Engineer: The site on this PF12512 family protein from Burkholderiaceae mixes greasy helical surface with charged side chains and a loop bearing a phenylalanine. How does a nanobody satisfy all three?

The target is: MNEYTITDIENAINYWRSRQAATDDFAVCPRARVLADVYGPMIYHQRERVDARNLTAEQNEAIGLALAQKELF

The starting nanobody is: QVQLQESGGGLVQAGGSLRLSCAASAAIFRSYFMGWYRQAPGKERAAAAAAFPTGFTYAADSVKGRFTISRDNAKNTVYLQMNSLKPEDTAVYYCAAGFVLSSPPDYWGQGTQVTVSS

Backbone model:
């Protein structure tokens, strides 16, 4: 997949947050955090889509794993 | 329990200005978008403006150009500068912290009343 929608990014963030274990701080899953770096600019620039080729490997992995899990349900 | 502490509401005439403040813990401030939701009488609570830790901002179309949101990293505080206020801006304003705008925020302040008289 060469493109993700803003809904894909939101779903991926929510997926990783739902798997975050509680800690003594407000724990933020590293994968949810790296996706926030995609999400913020999309909101600011009113972009509905982002090209996967413009994302880091870590960002693409986080999105891909989250969306694959959603497909299995 | 970690709380959002907001202040700055009140009564103002149309065309006037107010500045809202919201202090948060360092952990919330560093990781969450922080912003302001508002609830007008008889309406659902809706996002007005938000600031992300990366510096990017969001503003609803109804307040663009009039409301400016900013972050003070030294004080872990977000500010909402509201200019050119209209009676339609009358609402309870809630500081909030979350991750995605399409989902409810994880943390809420107690709310502060803003009343704009004609």
């Amino acid at each position: 997949m060469n493109e993700y929608t803003i809904t894909d990014i939101e779903n991926a963030i929510n997926y990783w947050r739902s798997r975050q274990a509680a800690t003594d701080d407000f724990a933020v899953c590293p994968r949810a955090r790296v996706l926030a770096d995609v999400y913020g600019p999309m909101i600011y620039h009113q972009r509905e889509r982002v090209d996967a080729r413009n994302l880091t490997a870590e960002q693409n992995e986080a999105i891909g794993l989250a969306l694959a899990q959603k497909e299995l349900f | 329990q970690v709380q959002l502490q907001e202040s700055g509401g009140g009564l103002v005439q149309a065309g006037g200005s107010l500045r809202l403040s919201c202090a948060a813990s360092a952990a919330i401030f560093r990781s969450y978008f922080m912003g302001w939701y508002r609830q007008a009488p008889g309406k659902e609570r809706a996002a007005a403006a938000a600031a992300f830790p990366t510096g990017f901002t969001y503003a609803a179309d109804s307040v663009k150009g009039r409301f400016t949101i900013s972050r003070d990293n030294a004080k872990n505080t977000v500010y909402l500068q509201m200019n050119s206020l209209k009676p339609e801006d009358t609402a309870v304003y809630y500081c909030a912290a979350g991750f995605v705008l399409s989902s409810p925020p994880d943390y809420w302040g107690q709310g502060t009343q803003v009343t704009v008289s004609s």

Analyst: We can compare variants with the incumbent, the best design so far. All structures and outcomes here are computed, and none comes from an assay. Mutations are always in the nanobody, and numbering is sequential along each chain, not by antibody convention.

Engineer: Phe56 in CDR2 rests on the target's Gly40, Pro41 and Tyr44. What's Phe56Ile likely to do to binding?

Analyst: Likely diminish it. No reliable pose emerges. Glycine and proline offer a shallow surface that probably suits a flat ring better than a branched chain.

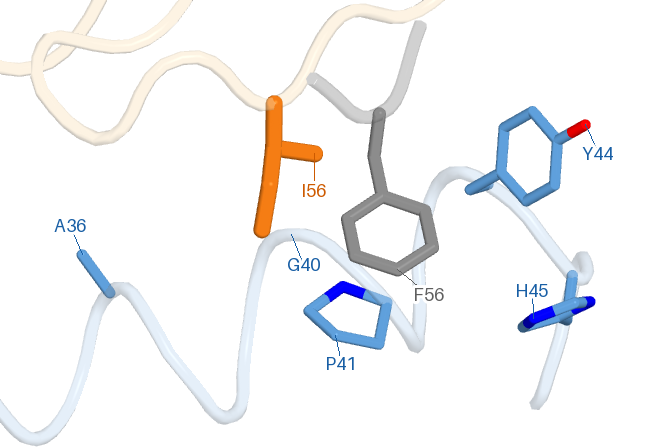
Phe56Ile near target Gly40, Pro41 and Tyr44, with the old side chain gray, the new one orange and target residues blue. Throughout, dashed lines are the polar contacts of just the one model drawn; the text follows the consensus of the predictions, so the two can differ.

Engineer: What would you expect Phe56Leu, on that same patch, to do to binding strength?

Analyst: Probably weaken it. The pose is again uncertain, which suggests hydrophobicity alone cannot replace the ring.

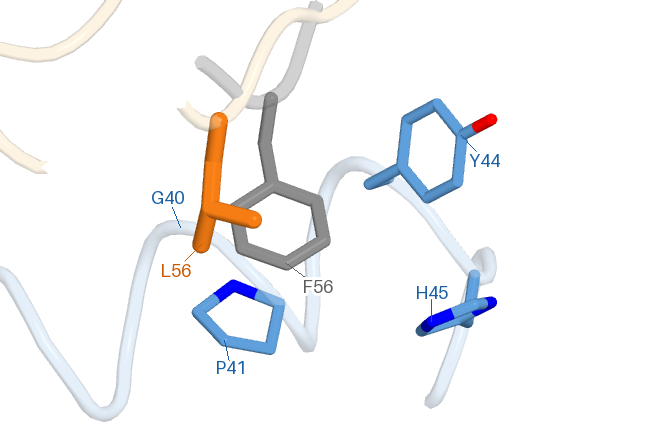
Phe56Leu beside target Gly40, Pro41, Tyr44 and His45.

Engineer: Val100 in CDR3 touches target Glu10, Ile13 and Tyr39. Is predicted binding lost with Phe56Gly + Val100Gly?

Analyst: Yes, it declines sharply, with no dependable pose. Two packing side chains vanish together, so their costs can't be separated.

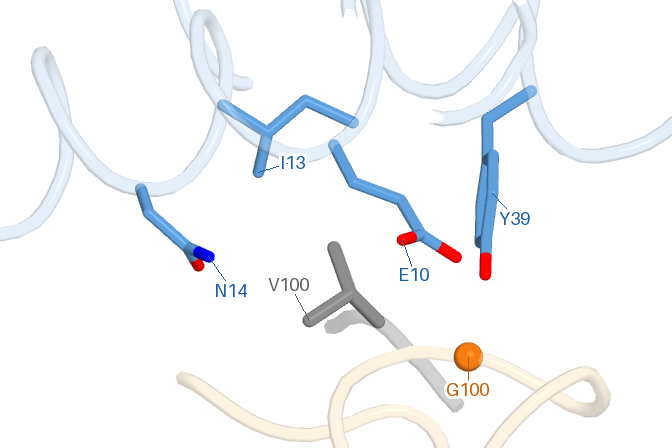
Val100Gly near target Glu10, Ile13, Asn14 and Tyr39.

Engineer: Phe99 in CDR3 sits against target Ile13, Arg17 and Val28. Is modelled binding gained or reduced with Phe99Leu?

Analyst: Gained, by a lot, making this the incumbent. Leucine keeps all three partners. Nanobody Tyr32 now reaches target Val28, while Val100 leaves target Tyr39. The smaller side chain may let the surrounding loops settle better.

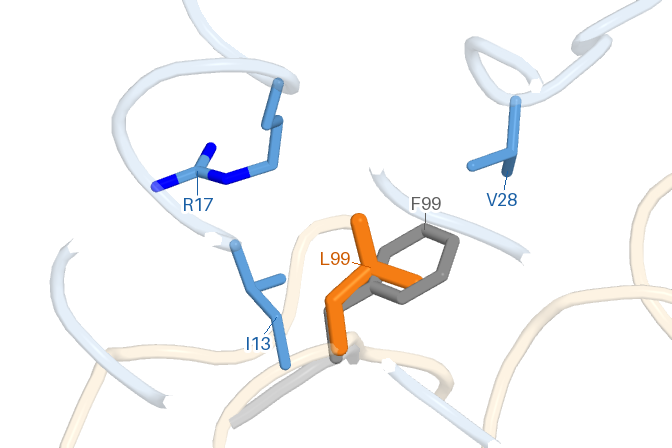
Phe99Leu among target Ile13, Arg17 and Val28.

Engineer: Ser31 in CDR1 now touches target Val28, and Thr54 in CDR2 grazes target Asp37. What's Ser31Asp + Thr54Asn likely to do?

Analyst: Likely enhance binding, and both carry forward. Asp31 forms a salt bridge with target Arg33, packs against it and Val28, and hydrogen-bonds to Val28's backbone. Asn54 only brushes target Asp37 and Pro41. Charge pairing is a plausible cause, though this variant doesn't isolate it.

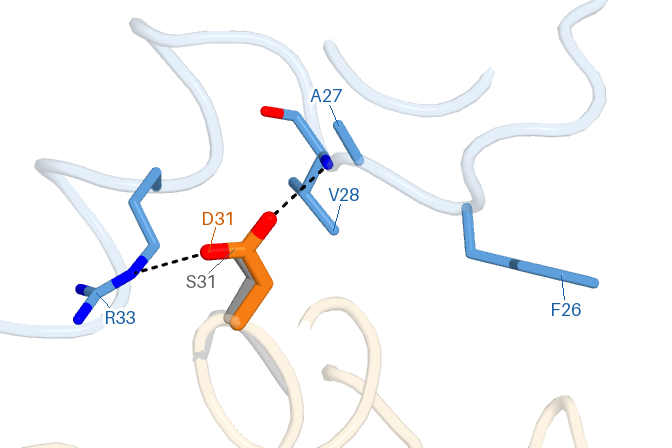
Ser31Asp near target Phe26, Ala27, Val28 and Arg33.

Engineer: Asp31 holds that bridge, Leu99 lies against target Ile13, Arg17 and Val28, and Tyr107 in CDR3 meets target Phe26. What would you expect from Asp31Gly + Leu99Tyr + Tyr107Asn?

Analyst: Probably much weaker binding. Gly31 and Asn107 make no lasting contact, and Tyr99 loses target Val28. Nanobody Gln3 and Ser103 also release target Phe26 and Asn14, although Val100 regains target Tyr39. No single mutation can take the blame.

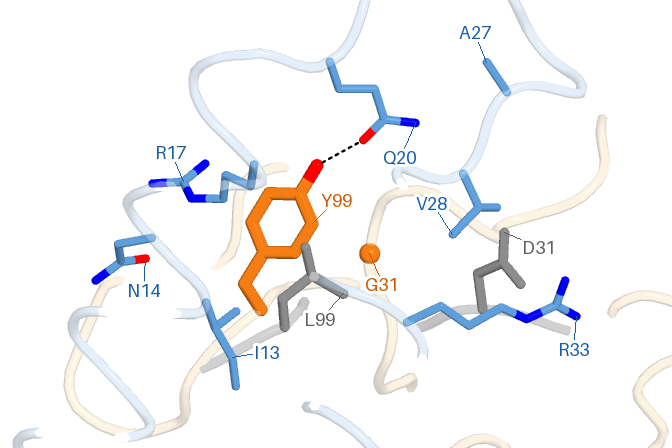
Leu99Tyr and Asp31Gly near target Ile13, Arg17, Val28 and Arg33.

Engineer: Is predicted binding lost with Tyr107Phe, at the contact with target Phe26?

Analyst: No, it's gained, and this becomes the incumbent. The ring still meets Phe26. Nanobody Tyr32 adds a hydrogen bond to that residue's backbone, and nanobody Ala27 shifts from Phe26 to target Asp25. Dropping the hydroxyl may suit this nonpolar contact.

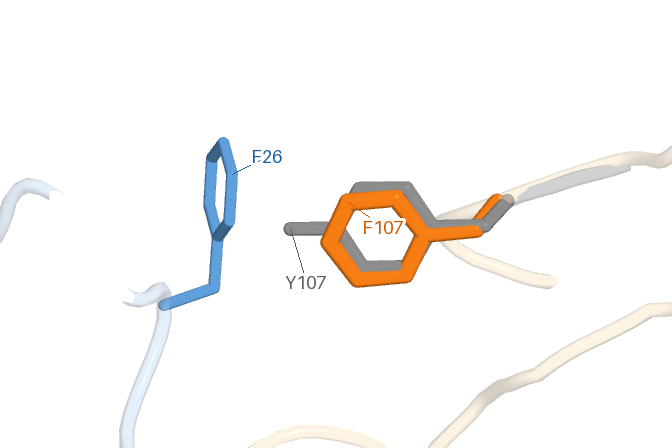
Tyr107Phe beside target Phe26.

Engineer: Is modelled binding gained or reduced with Phe107Leu, against that same ring?

Analyst: Neither; it's about unchanged, so Phe107 stays. Leucine also packs on target Phe26, and nanobody Tyr32 joins in. This position seems to need a nonpolar side chain, aromatic or not.

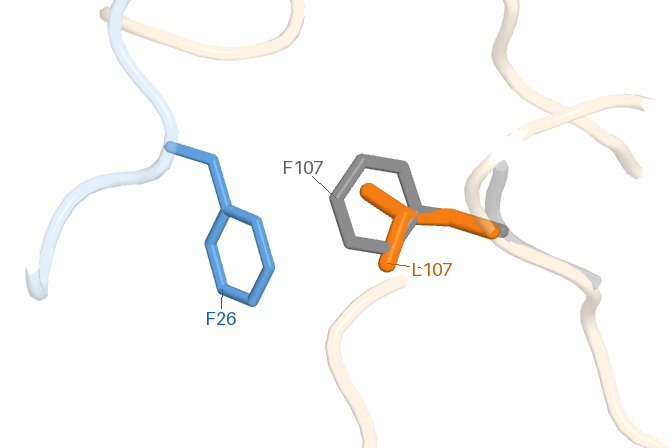
Phe107Leu beside target Phe26.

Engineer: Asp31 engages target Val28 and Arg33. What's the reversion Asp31Ser likely to do?

Analyst: Likely diminish binding. Serine touches only Val28, without the salt bridge or backbone hydrogen bond, and nanobody Ile28 and Tyr32 lose contacts with target Phe26. Since Asn54 remains, this shows aspartate contributing in its own right.

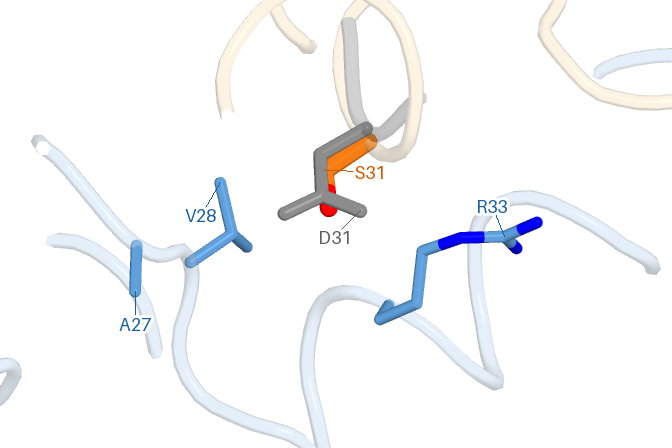
Asp31Ser near target Ala27, Val28 and Arg33.

Engineer: Phe52 in CDR2 covers target Tyr39, Gly40 and Ile43, and Asp106 in CDR3 pairs with target Arg17. What would you expect from Asp31Ser + Phe52Tyr + Asp106Glu?

Analyst: Probably far weaker binding. Ser31 again lacks the bridge, Tyr52 loses Ile43, and nanobody Tyr32 and Ser102 lose hydrogen bonds to target Phe26 and Glu10. Glu106 keeps its Arg17 bridge. The drop exceeds that of Asp31Ser alone, so one or both of the others probably add to it.

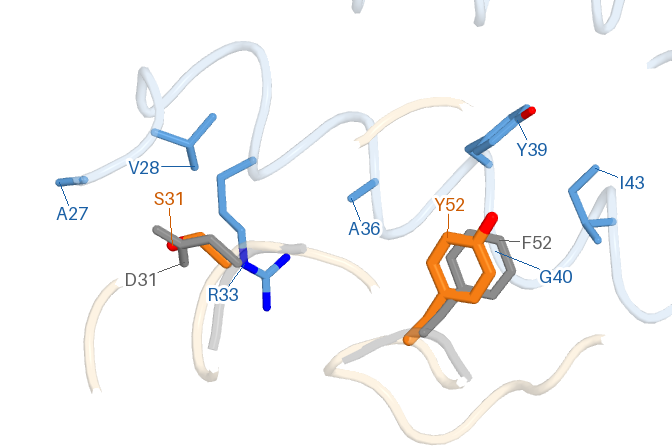
Phe52Tyr and Asp31Ser near target Val28, Arg33, Tyr39, Gly40 and Ile43.

Engineer: Tyr32 in CDR1 hydrogen-bonds to the backbone of target Phe26 and leans on target Val28. Is predicted binding lost with Tyr32Thr?

Analyst: Yes, it declines. Threonine touches Phe26 but makes neither original interaction, presumably for lack of reach. Nanobody Asp31 also loses its hydrogen bond to Val28, and Gln3 leaves Phe26.

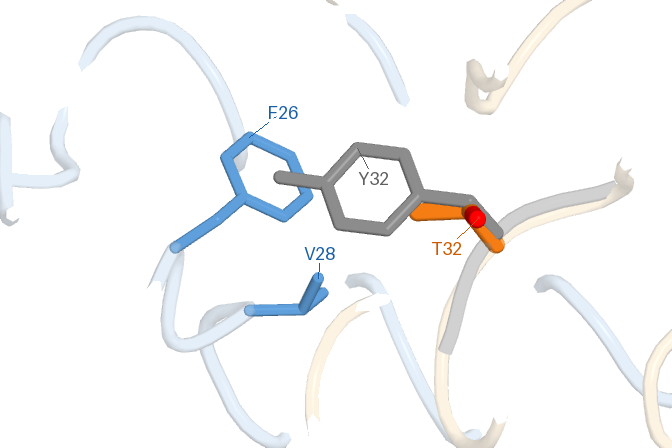
Tyr32Thr beside target Phe26 and Val28.

Engineer: Ser102 in CDR3 hydrogen-bonds to target Glu10. Is modelled binding gained or reduced with Ser102Ala?

Analyst: Neither, and the incumbent stands. Alanine merely skims target Glu10 and Tyr39. The hydrogen bond may be worth little because water can serve the glutamate equally well.

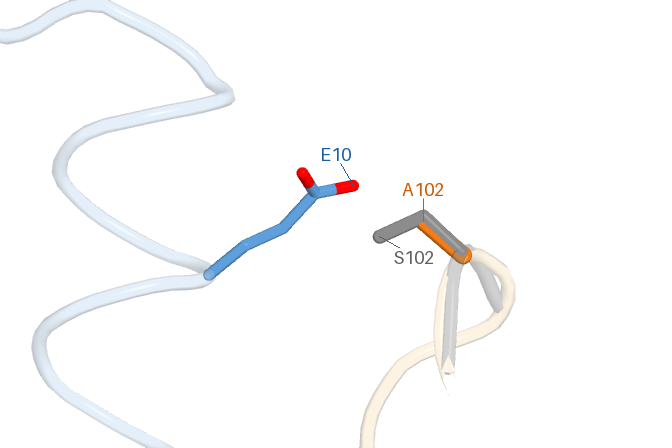
Ser102Ala beside target Glu10.

Engineer: Pro53 in CDR2 has only a glancing contact with target Arg33. What's Pro53Gly likely to do?

Analyst: Likely diminish binding. Glycine makes no stable contact, and nanobody Arg30 loses a backbone hydrogen bond with Arg33. Proline's rigidity may help hold the neighbouring loops in position.

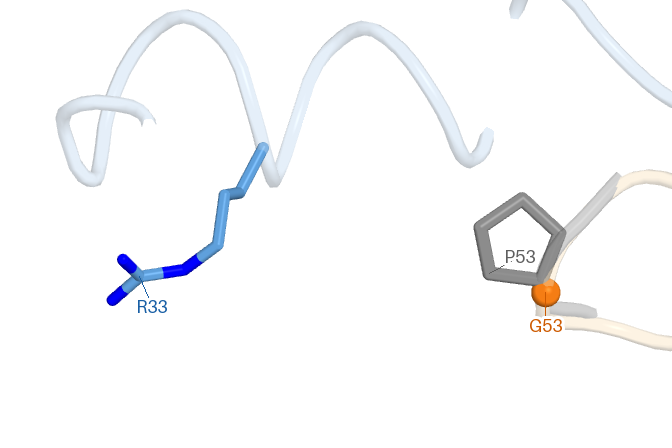
Pro53Gly beside target Arg33.

Engineer: Phe52 covers target Tyr39, Gly40 and Ile43. In CDR3, Leu101 touches Ile43 and makes a backbone hydrogen bond with Tyr39, while Ser103 hydrogen-bonds to target Asn14. What would you expect from Phe52Trp + Leu101Met + Ser103Gln?

Analyst: Probably stronger binding, and all three enter the incumbent. Those contacts persist, and Met101 adds packing against Tyr39. A broader ring and a flexible chain may cover this helix more fully, but the credit belongs to the set.

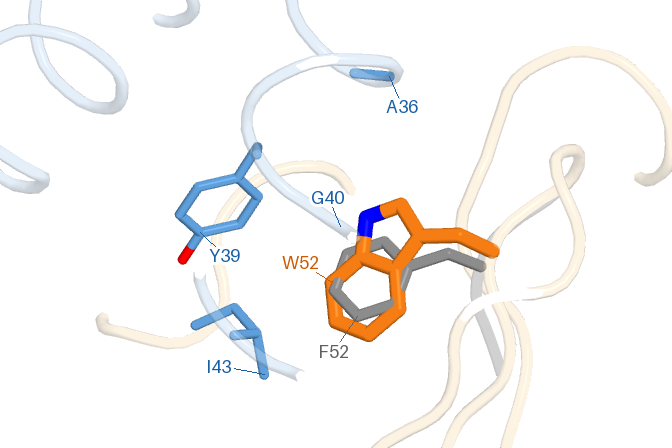
Phe52Trp near target Ala36, Tyr39, Gly40 and Ile43.

Engineer: Asp31 still bridges to target Arg33 and bonds to the backbone of target Val28. Is predicted binding lost with Asp31Asn?

Analyst: Yes, it declines steeply. Asparagine packs against both residues but makes neither polar interaction. Nanobody Tyr32 loses its hydrogen bond to target Phe26, and nanobody Ala27 leaves target Ala27. With the shape nearly identical, the carboxylate appears to be what counts.

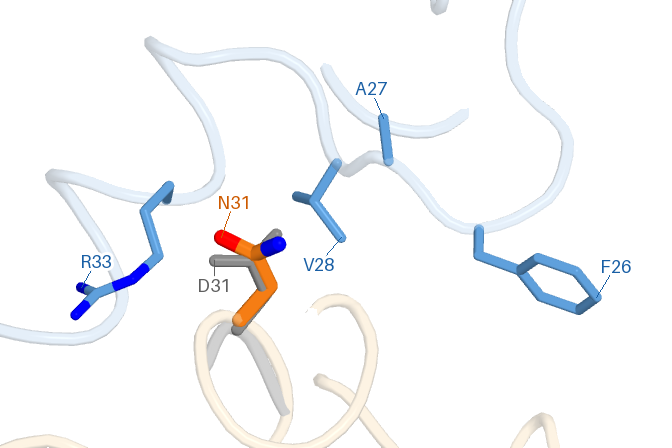
Asp31Asn near target Phe26, Ala27, Val28 and Arg33.

Engineer: Phe56 still lies on target Gly40, Pro41 and Tyr44. Is modelled binding gained or reduced with Phe56Arg?

Analyst: Greatly reduced. Arginine reaches the same three residues, and nanobody Pro53 slips off target Arg33. The contacts hardly explain so large a loss; putting a charge on a mostly nonpolar patch may.

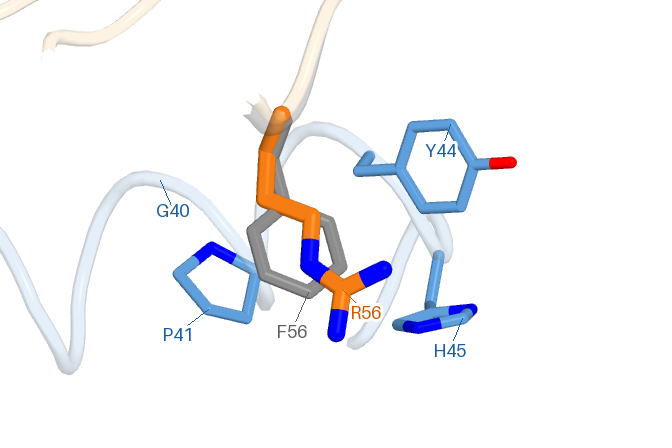
Phe56Arg beside target Gly40, Pro41, Tyr44 and His45.

Engineer: Thr57 in CDR2 just brushes target Tyr44, and Leu99 contacts target Ile13, Arg17 and Val28. What's Thr57Leu + Leu99Tyr likely to do?

Analyst: Likely diminish binding severely, and no trustworthy pose results. Crowding at 99 would fit leucine's advantage over phenylalanine, but tyrosine never appears there alone, and Leu57 may contribute.

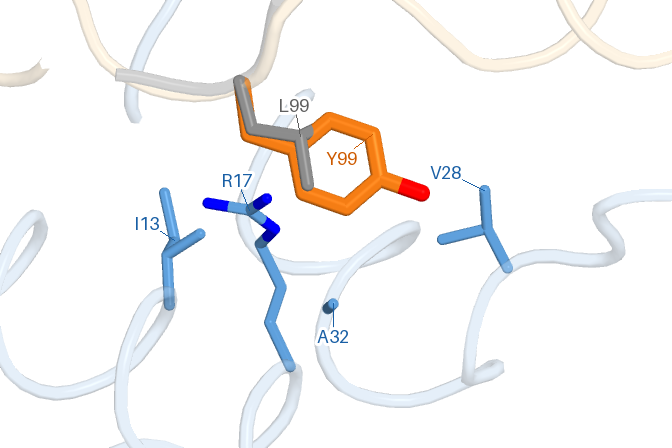
Leu99Tyr near target Ile13, Arg17, Val28 and Ala32.

Engineer: Trp52 and Phe56 span the target helix from Tyr39 to Tyr44, while Asn54 grazes target Asp37 and Pro41. What would you expect from Trp52Ser + Asn54Tyr + Phe56Val?

Analyst: Probably much weaker binding, with no pose firm enough to read contacts from. Removing both rings plausibly strips the helix of its cover, and a new ring at 54 doesn't rescue the combination.

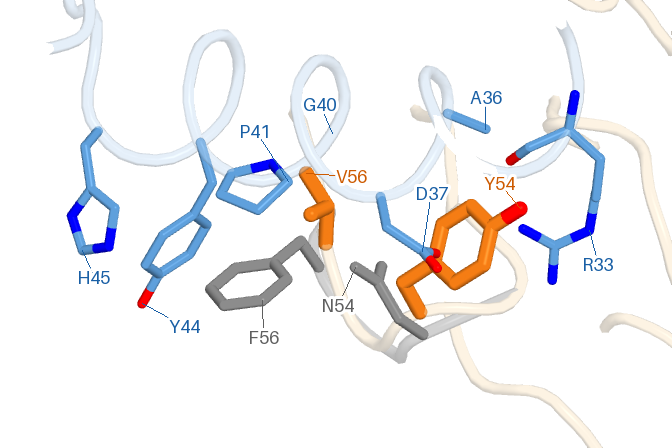
Phe56Val and Asn54Tyr, laid onto the earlier design's pose, near target Asp37, Gly40, Pro41 and Tyr44.

Engineer: Which design comes out best overall?

Analyst: The one carrying Ser31Asp + Phe52Trp + Thr54Asn + Phe99Leu + Leu101Met + Ser103Gln + Tyr107Phe. It is predicted to bind far better than the start, with a confidently modelled interface.

Its sequence is: QVQLQESGGGLVQAGGSLRLSCAASAAIFRDYFMGWYRQAPGKERAAAAAAWPNGFTYAADSVKGRFTISRDNAKNTVYLQMNSLKPEDTAVYYCAAGLVMSQPPDFWGQGTQVTVSS

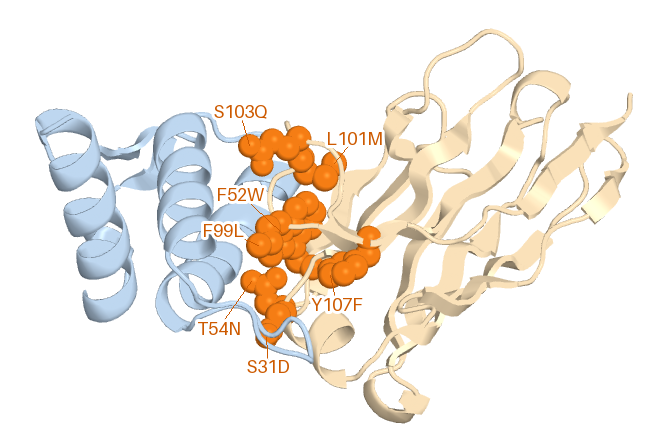
The whole final complex, with the target pale blue, the nanobody pale orange and side chains that differ from the start as orange spheres.

Engineer: So what does this target want from a binder?

Analyst: On the target helix from Tyr39 to Tyr44, the predictions favor phenylalanine at nanobody position 56, alongside Trp52 and Met101, which are supported only as a group with Gln103. Against target Ile13, Arg17 and Val28, they favor leucine at 99 over an aromatic ring.

Around the target's loop, they favor aspartate at 31 to pair with target Arg33, tyrosine at 32 to reach the backbone, and phenylalanine or leucine at 107 against target Phe26. Proline at 53 is worth keeping. Asp106 bridges to target Arg17, though its value is never isolated, while the hydroxyl at 102 looks dispensable.

They disfavor aliphatic or positively charged replacements at 56, neutral ones at 31, a short side chain at 32 and glycine at 53.